Nanobody mutations at an acidic surface of a HicA family toxin

A glutamate sits on a short loop between helices, with more acidic side chains close by. It belongs to the target, a HicA family toxin from a type II toxin-antitoxin system, and the binder is a nanobody. Every structure and every effect on binding here is a computed estimate, and none has been measured.

Target sequence: MSVNPLKNVSLKECRRFLLKVGCQNKRTTGGHEHWTRSDLLRPITIQTHIDPVPERIMKQIIKALEIDRDEFLEIMKSL

Starting nanobody: QVQLQESGGGLVQPGGSLRLSCAASGTNIANSRLGWYRQAPGKERELVASINRKDYAIYAESVEGRFTISRDNVKNTLYLQMNSLKPEDTAMYYCRDYSNGSWGQGTQVTVSS

Folding the sequences together gives this model.
């Protein structure tokens, strides 16, 4: 897929995506949400005041979750 | 040469169960991200379930609680256990190995009274 599905992902959509893929929001501290999942070495962090979520952050998120762009698109369609 | 071969499809009544298998050759699935997709006639292909290299599984909302993805690294085989089947689950089911981009040829699941 050559389309960039990681642009203009809203904060609300990102949270729904994280929930859908099994992450839990464990803590919000200093304007950051910390999302955990049992296979992650480090929490995924998103800033609560930045909407949409920057593309670079979405890239980091799906890389940490081992989800590629096509899989991300499929998951997002179900939200 | 990587080959993925699905099996286990068939005709089943609503509420029934099937277990799909995806036997891999030419690759070792132990270090792969793997998935099951389905496509009903006239619809886009959709993700059913995926499993990452650390065995964390993700499910489509429509199948959550009813389907279970798993792998057997000894048999080099990916599975999809499908319980409480509904007519809406009728589709051609495909396995995918994300690490090499391979697709299987598909196995038909038909849920009909």
């Amino acid at each position: 897929m050559s389309v960039n599905p990681l642009k203009n992902v809203s904060l609300k959509e990102c949270r729904r995506f994280l929930l859908k893929v099994g992450c839990q929001n464990k803590r919000t501290t200093g304007g950051h949400e910390h999302w955990t999942r049992s296979d992650l070495l480090r929490p995924i962090t998103i800033q609560t005041h930045i909407d949409p979520v920057p593309e670079r952050i979405m890239k980091q998120i799906i890389k940490a979750l081992e989800i590629d762009r096509d899989e991300f698109l499929e998951i997002m369609k179900s939200l | 040469q990587v080959q993925l071969q699905e099996s286990g499809g068939g005709l089943v009544q609503p509420g029934g169960s099937l277990r799909l298998s995806c036997a891999a050759s030419g690759t070792n699935i132990a270090n792969s991200r793997l998935g099951w997709y389905r496509q009903a006639p006239g619809k886009e292909r959709e993700l059913v379930a995926s499993i990452n290299r650390k065995d964390y599984a993700i499910y489509a909302e429509s199948v959550e609680g009813r389907f279970t993805i798993s792998r057997d690294n000894v048999k080099n085989t990916l599975y999809l256990q499908m319980n409480s089947l509904k007519p809406e689950d009728t589709a051609m089911y495909y396995c995918r190995d994300y690490s090499n981009g391979s697709w299987g040829q598909g196995t038909q699941v038909t849920v009909s009274s």

Residues are numbered sequentially along each chain, without an antibody numbering scheme. Each mutation is made in the binder and judged against the parent, the best design so far. The first parent is the starting nanobody, which cannot be placed on the target with confidence.

1. How does binding shift, if at all, with Y98H in CDR3? It is predicted to shift upward, and this design becomes the parent. The binder now has a defined pose, in which H98 hydrogen bonds to the target's D68 and rests against E71. The smaller ring may fit these acids better, though there is no reliable tyrosine pose for comparison.

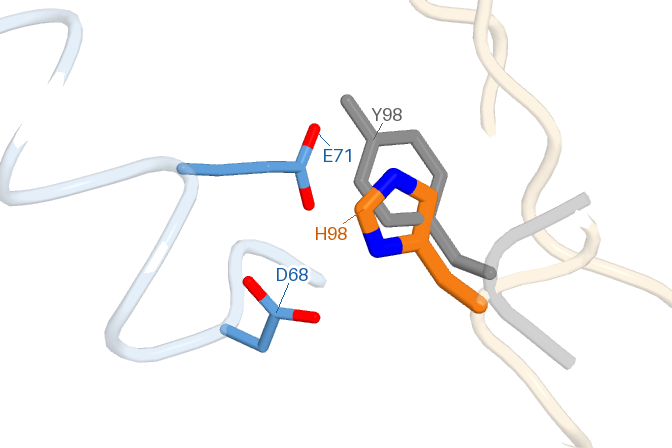
Y98H beside the target's D68 and E71, with the old side chain gray, the new one orange and target residues blue. Throughout, dashed lines are the polar contacts of just the one model drawn; the text goes by what most predictions agree on, which may be fewer bonds.

2. Does Y56E, in CDR2, improve or worsen binding? It greatly worsens predicted binding, so the parent stays. Y56 lies against the target's loop residues R37 and D39, whereas the glutamate design has no dependable pose. Losing the broad ring probably hurts, as may putting a negative charge near D39.

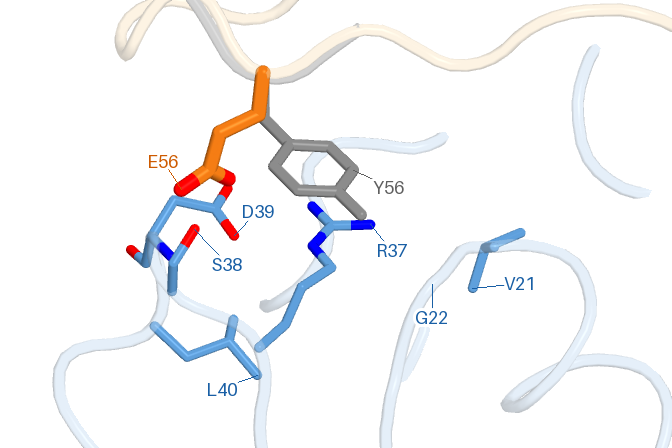
Y56E, laid onto the parent's pose, with the target's V21, G22 and R37 to L40.

3. Y56W: keep or toss? Either would do, as modelled binding is about the same, and the parent retains Y56. Tryptophan still covers the target's R37 and D39, reaches G22 and hydrogen bonds to the backbone of V21. The binder's E64 also gains a salt bridge to the target's K20. A larger ring evidently fits, but the added contacts bring no clear benefit.

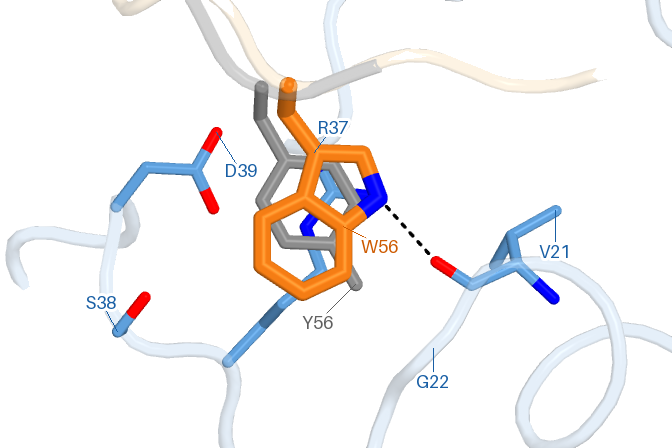
Y56W with the target's V21, G22, R37, S38 and D39.

4. Is binding lower or higher after S50D in CDR2? Lower, by prediction, and the mutation is dropped. The S50 hydroxyl hydrogen bonds to E71 on a target helix. With aspartate the pose becomes uncertain, plausibly because a hydrogen bond donor has given way to a charge that repels E71.

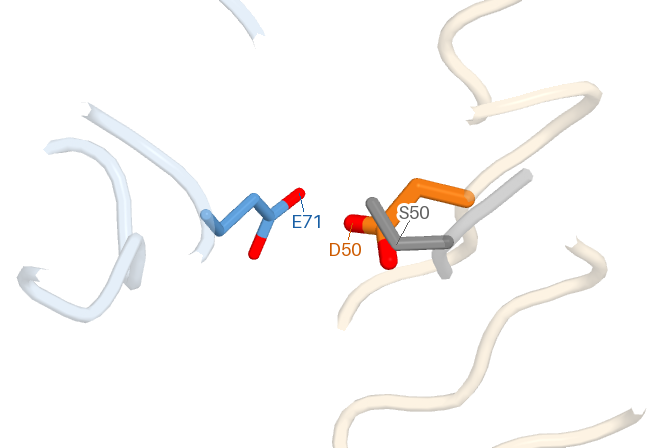
S50D beside the target's E71.

5. Is S50G worth making? Probably not, since binding is predicted to fall, and serine stays. Glycine has no side chain to bond with the target's E71, and the binder again lacks a settled placement. No charge is introduced this time, which suggests that the serine itself is useful.

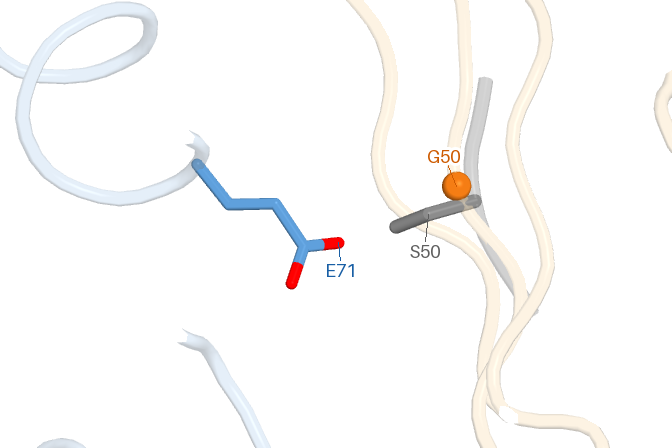
S50G beside the target's E71.

6. Which way does binding move with R53Y in CDR2? Downward in the model, leaving the parent unchanged. R53 lies along the target's E66, the loop glutamate, forming a salt bridge through its side chain and a hydrogen bond through its backbone. Tyrosine cannot supply the positive charge, which may be why its design has no trustworthy pose.

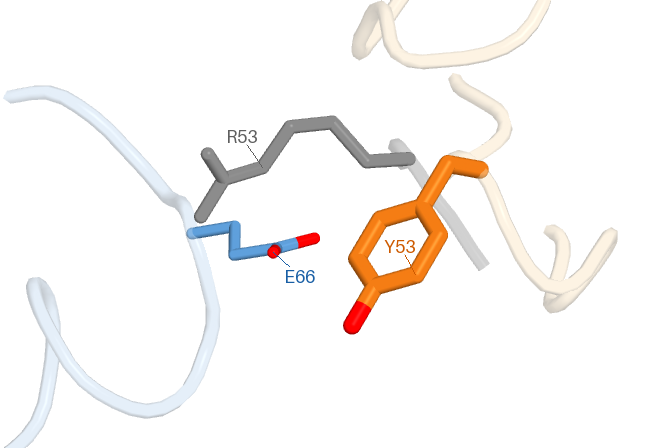
R53Y beside the target's E66.

7. Does Y56F help or harm binding? Neither, as the prediction looks neutral, and Y56 is retained. Phenylalanine leans on the target's R37 and D39 just as tyrosine does, so the ring appears to matter more than the hydroxyl. The binder's R53 loses its backbone hydrogen bond and close fit with the target's E66, at no evident cost.

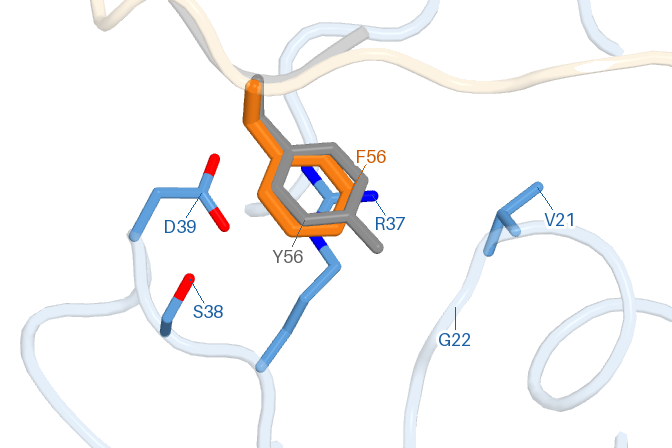
Y56F with the target's V21, G22, R37, S38 and D39.

8. R33I, in CDR1: keep or toss? Keep, because predicted binding improves greatly, and this is the new parent. R33 touches the target's E66 and forms a salt bridge with E71. Isoleucine gives up the bridge but stays against E66, while the binder's H98 settles against the target's D68. A compact side chain may let neighboring residues seat better, outweighing the lost charge pair.

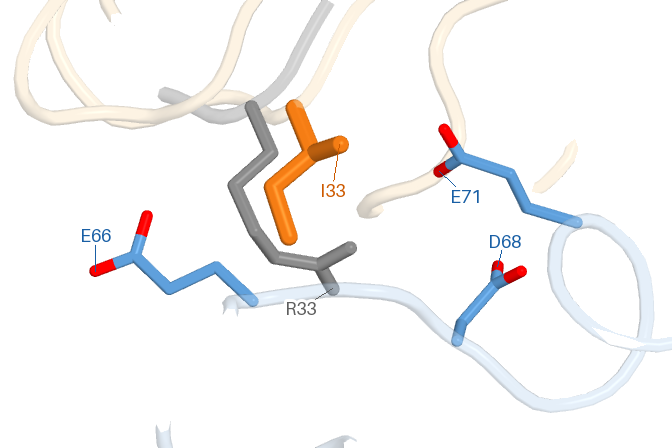
R33I with the target's E66, D68 and E71.

9. Does binding end up lower or higher with N52G in CDR2? Much lower, according to the model, so N52 stays. Asparagine links two target loops, hydrogen bonding to D39 while resting on E66. Glycine loses that bond and only grazes E66, probably leaving a gap between the chains.

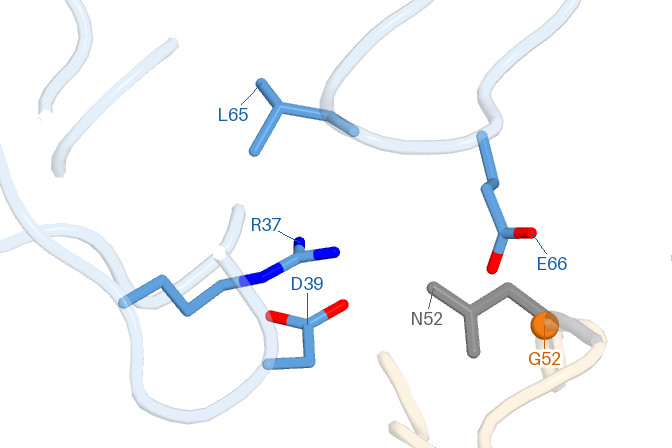
N52G with the target's R37, D39, L65 and E66.

10. Is R53E worth it? Probably not, as a large fall in binding is predicted, and the parent is kept. R53 sits against the target's E66 and bonds to it through the backbone, but the glutamate design cannot be placed reliably. Reversing the charge sets acid against acid, a likely source of repulsion.

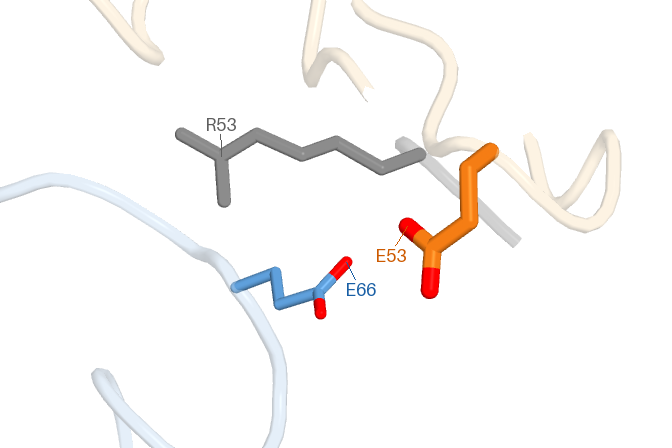
R53E beside the target's E66.

11. How does binding respond to N52H? It is predicted to drop sharply, and the design is discarded. Histidine trades asparagine's bond to the target's D39 for hydrogen bonds to E71 and the E66 backbone, and touches I67. The binder's Y56 slides from the target's D39 toward V21 and G22, bonding to their backbones. The binder's K54 also loses its bond to D39, and H98 its close fit against D68. The rigid ring seems to push the interface into a poorer arrangement.

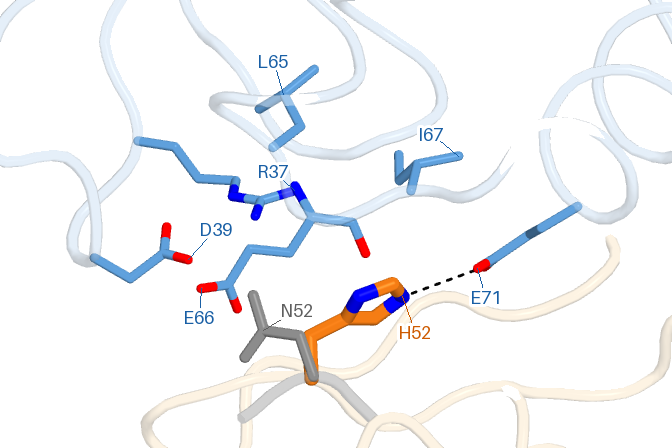
N52H with the target's R37, D39, L65, E66, I67 and E71.

12. Does N52R improve or worsen binding? Neither, with little change predicted, so asparagine remains. Arginine also gives up the target's D39, but stays against E66, bonds to its backbone and forms a salt bridge with E71. The binder's H98 switches its hydrogen bond from the target's D68 to E71, and K54 loses its bond to D39. The new charge pair may offset these losses in a way that histidine's contacts cannot.

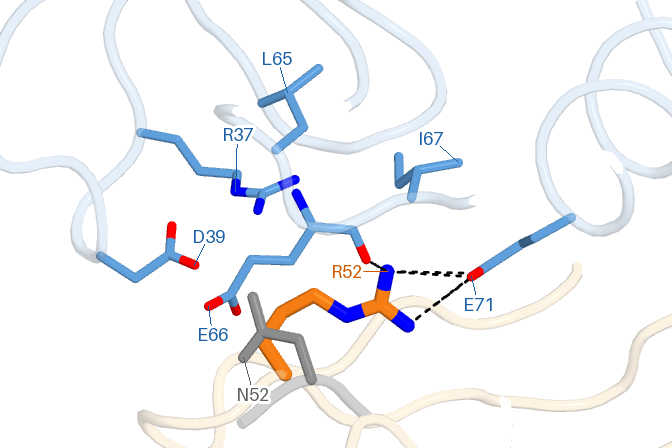
N52R with the target's R37, D39, L65, E66, I67 and E71.

13. K54Y, in CDR2: keep or toss? Toss, since computed binding is far worse. K54 lies against the target's D39 and hydrogen bonds to its backbone. Tyrosine does neither and merely brushes E66, while the binder's R53 loses its backbone bond to that glutamate. A flexible, positive side chain probably suits this acidic spot better than a bulky ring.

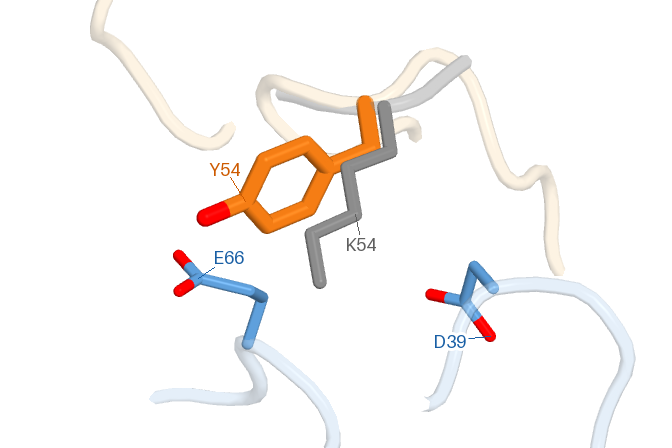
K54Y with the target's D39 and E66.

14. Is binding lower or higher after H98F? Much higher, by prediction, making this design the parent. Phenylalanine gives up histidine's hydrogen bond to the target's D68 but lies across both D68 and E71. Elsewhere, the binder's N52 gains a bond to the target's L65 backbone, and its E44 loses a salt bridge to the target's K77. Acidic side chains have nonpolar carbons too, and covering them may be worth more here than bonding to their tips.

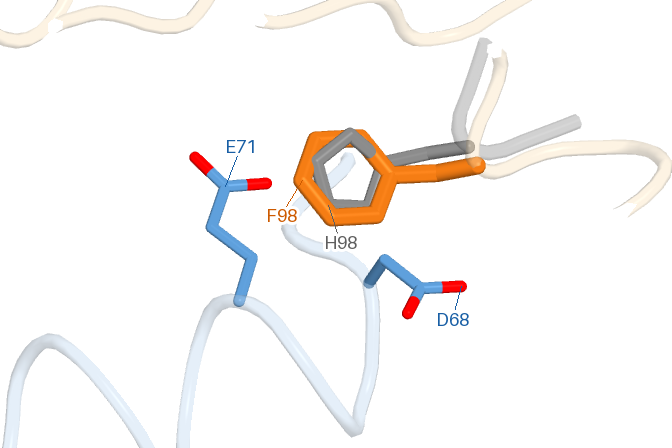
H98F with the target's D68 and E71.

15. Is N100R, in CDR3, worth making? Not for binding, as essentially no change is expected, and N100 stays. Neither side chain keeps a lasting contact with the target, although the binder's R96 moves snugly against the target's D70. Extra positive charge seems to do little without a partner in reach.

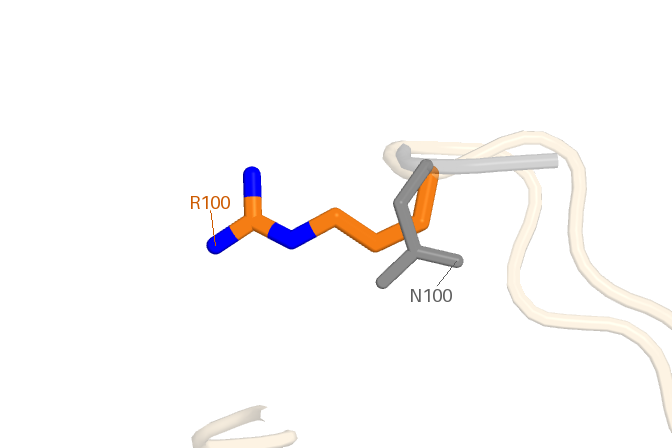
N100R, with no target residue close enough to be drawn.

16. How does binding shift, if at all, with Y56R? It shifts steeply downward in the model, so the parent stands. Tyrosine's contact with the target's R37 and D39 gives way to an uncertain pose. Arginine might repel R37, but since both charges fare badly here and the rings fare alike, the simpler inference is that this position needs an aromatic face.

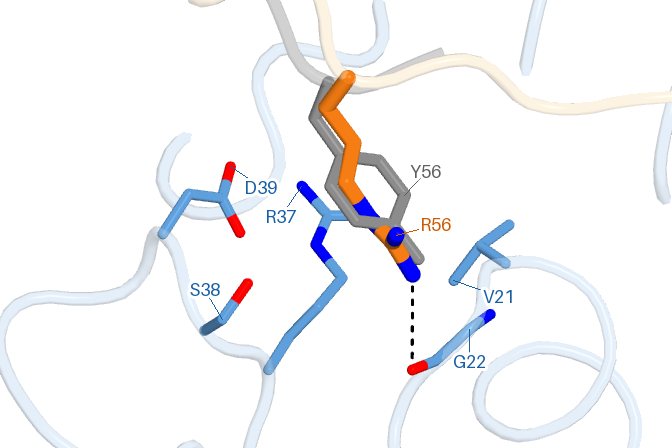
Y56R with the target's V21, G22, R37, S38 and D39.

17. Does S50R improve or worsen binding? It greatly worsens predicted binding and is not carried forward. In place of serine's hydrogen bond, arginine forms a salt bridge with the target's E71 and bonds to the E66 backbone. The binder's Y37 gains a bond to the target's E74, but L47 leaves E74, and N52 loses its hold on the target's L65 and E66. Crowding is a likely cause. Taken with aspartate and glycine, this points to a small, neutral hydrogen bond donor as the best fit.

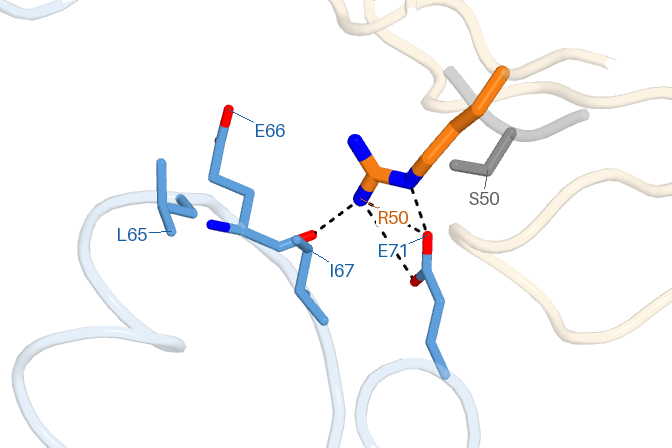
S50R with the target's L65, E66, I67 and E71.

18. R96S, in CDR3: keep or toss? Toss, for modelled binding falls a long way. R96 forms a salt bridge with D70 on the target's helix, whereas serine makes no stable contact. It is presumably too short to reach, and it lacks the complementary charge.

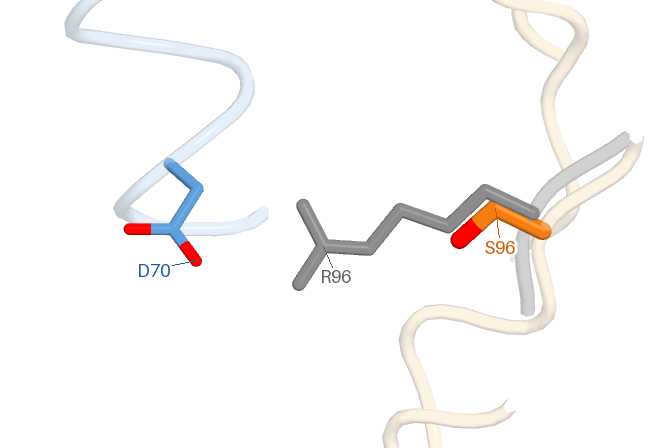
R96S beside the target's D70.

19. Is binding lower or higher after F98N? Far lower, as predicted, so F98 stays. Asparagine still touches the target's D68, but replaces the ring's contact with E71 by a hydrogen bond. The binder's R96 gains a salt bridge to D68, yet its framework residues Y37 and L47 lift off the target's E74, and N52 loses its bond to L65. As with histidine, polar bonding seems a poor substitute for phenylalanine's broad surface.

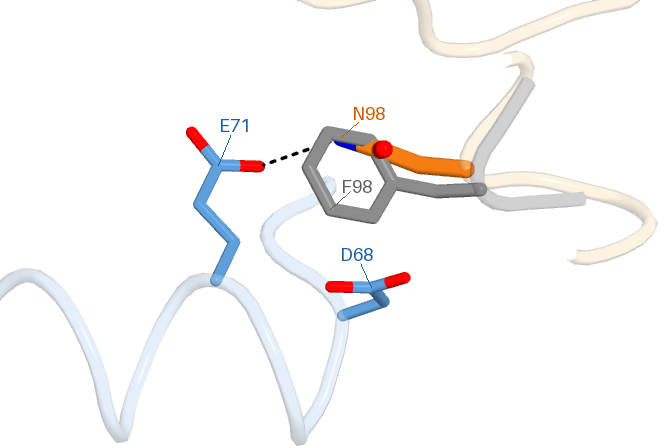
F98N with the target's D68 and E71.

The best design overall is the one from step 14, which differs from the start by R33I/Y98F. Its predicted binding is far better, and its interface is modelled with confidence.

Final nanobody: QVQLQESGGGLVQPGGSLRLSCAASGTNIANSILGWYRQAPGKERELVASINRKDYAIYAESVEGRFTISRDNVKNTLYLQMNSLKPEDTAMYYCRDFSNGSWGQGTQVTVSS

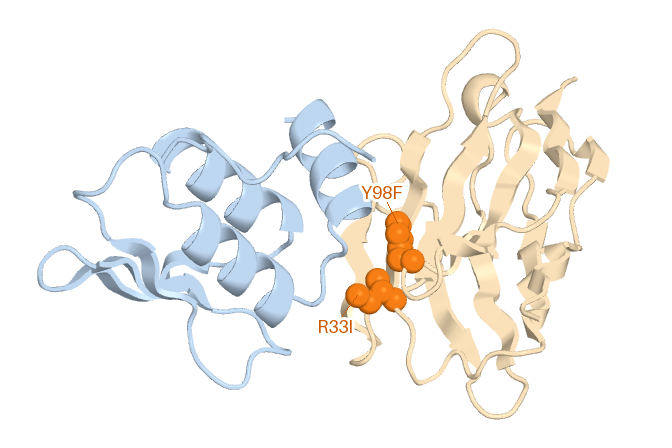
The whole final complex, with the target pale blue, the binder pale orange and the side chains that differ from the start as orange spheres.

The predictions favor a binder that combines close nonpolar contact with well-placed polar partners for the target's acids. The nonpolar contact comes from isoleucine at binder position 33 against the target's E66, phenylalanine at 98 across D68 and E71, and an aromatic ring at 56 over R37 and D39. Positive side chains are favored at binder positions 53, 54 and 96, facing the target's E66, D39 and D70 respectively. Serine is preferred at 50, bonding to the target's E71, and asparagine at 52, linking D39 with the L65 backbone, though arginine does about as well at 52 in the design where it is tried. The binder's Y37 and L47 also meet the target's E74, I58 rests on V21 and I67, and the Y59 backbone bonds to K20, but no mutation tests these positions.

The predictions argue against acids at binder positions 50, 53 and 56, glycine at 50 or 52, histidine at 52, tyrosine at 53 or 54, and short polar side chains at 96 or 98. They also discourage adding arginine simply because the site is acidic: it is outdone by isoleucine at 33, is harmful at 50 and 56, and adds nothing at 100.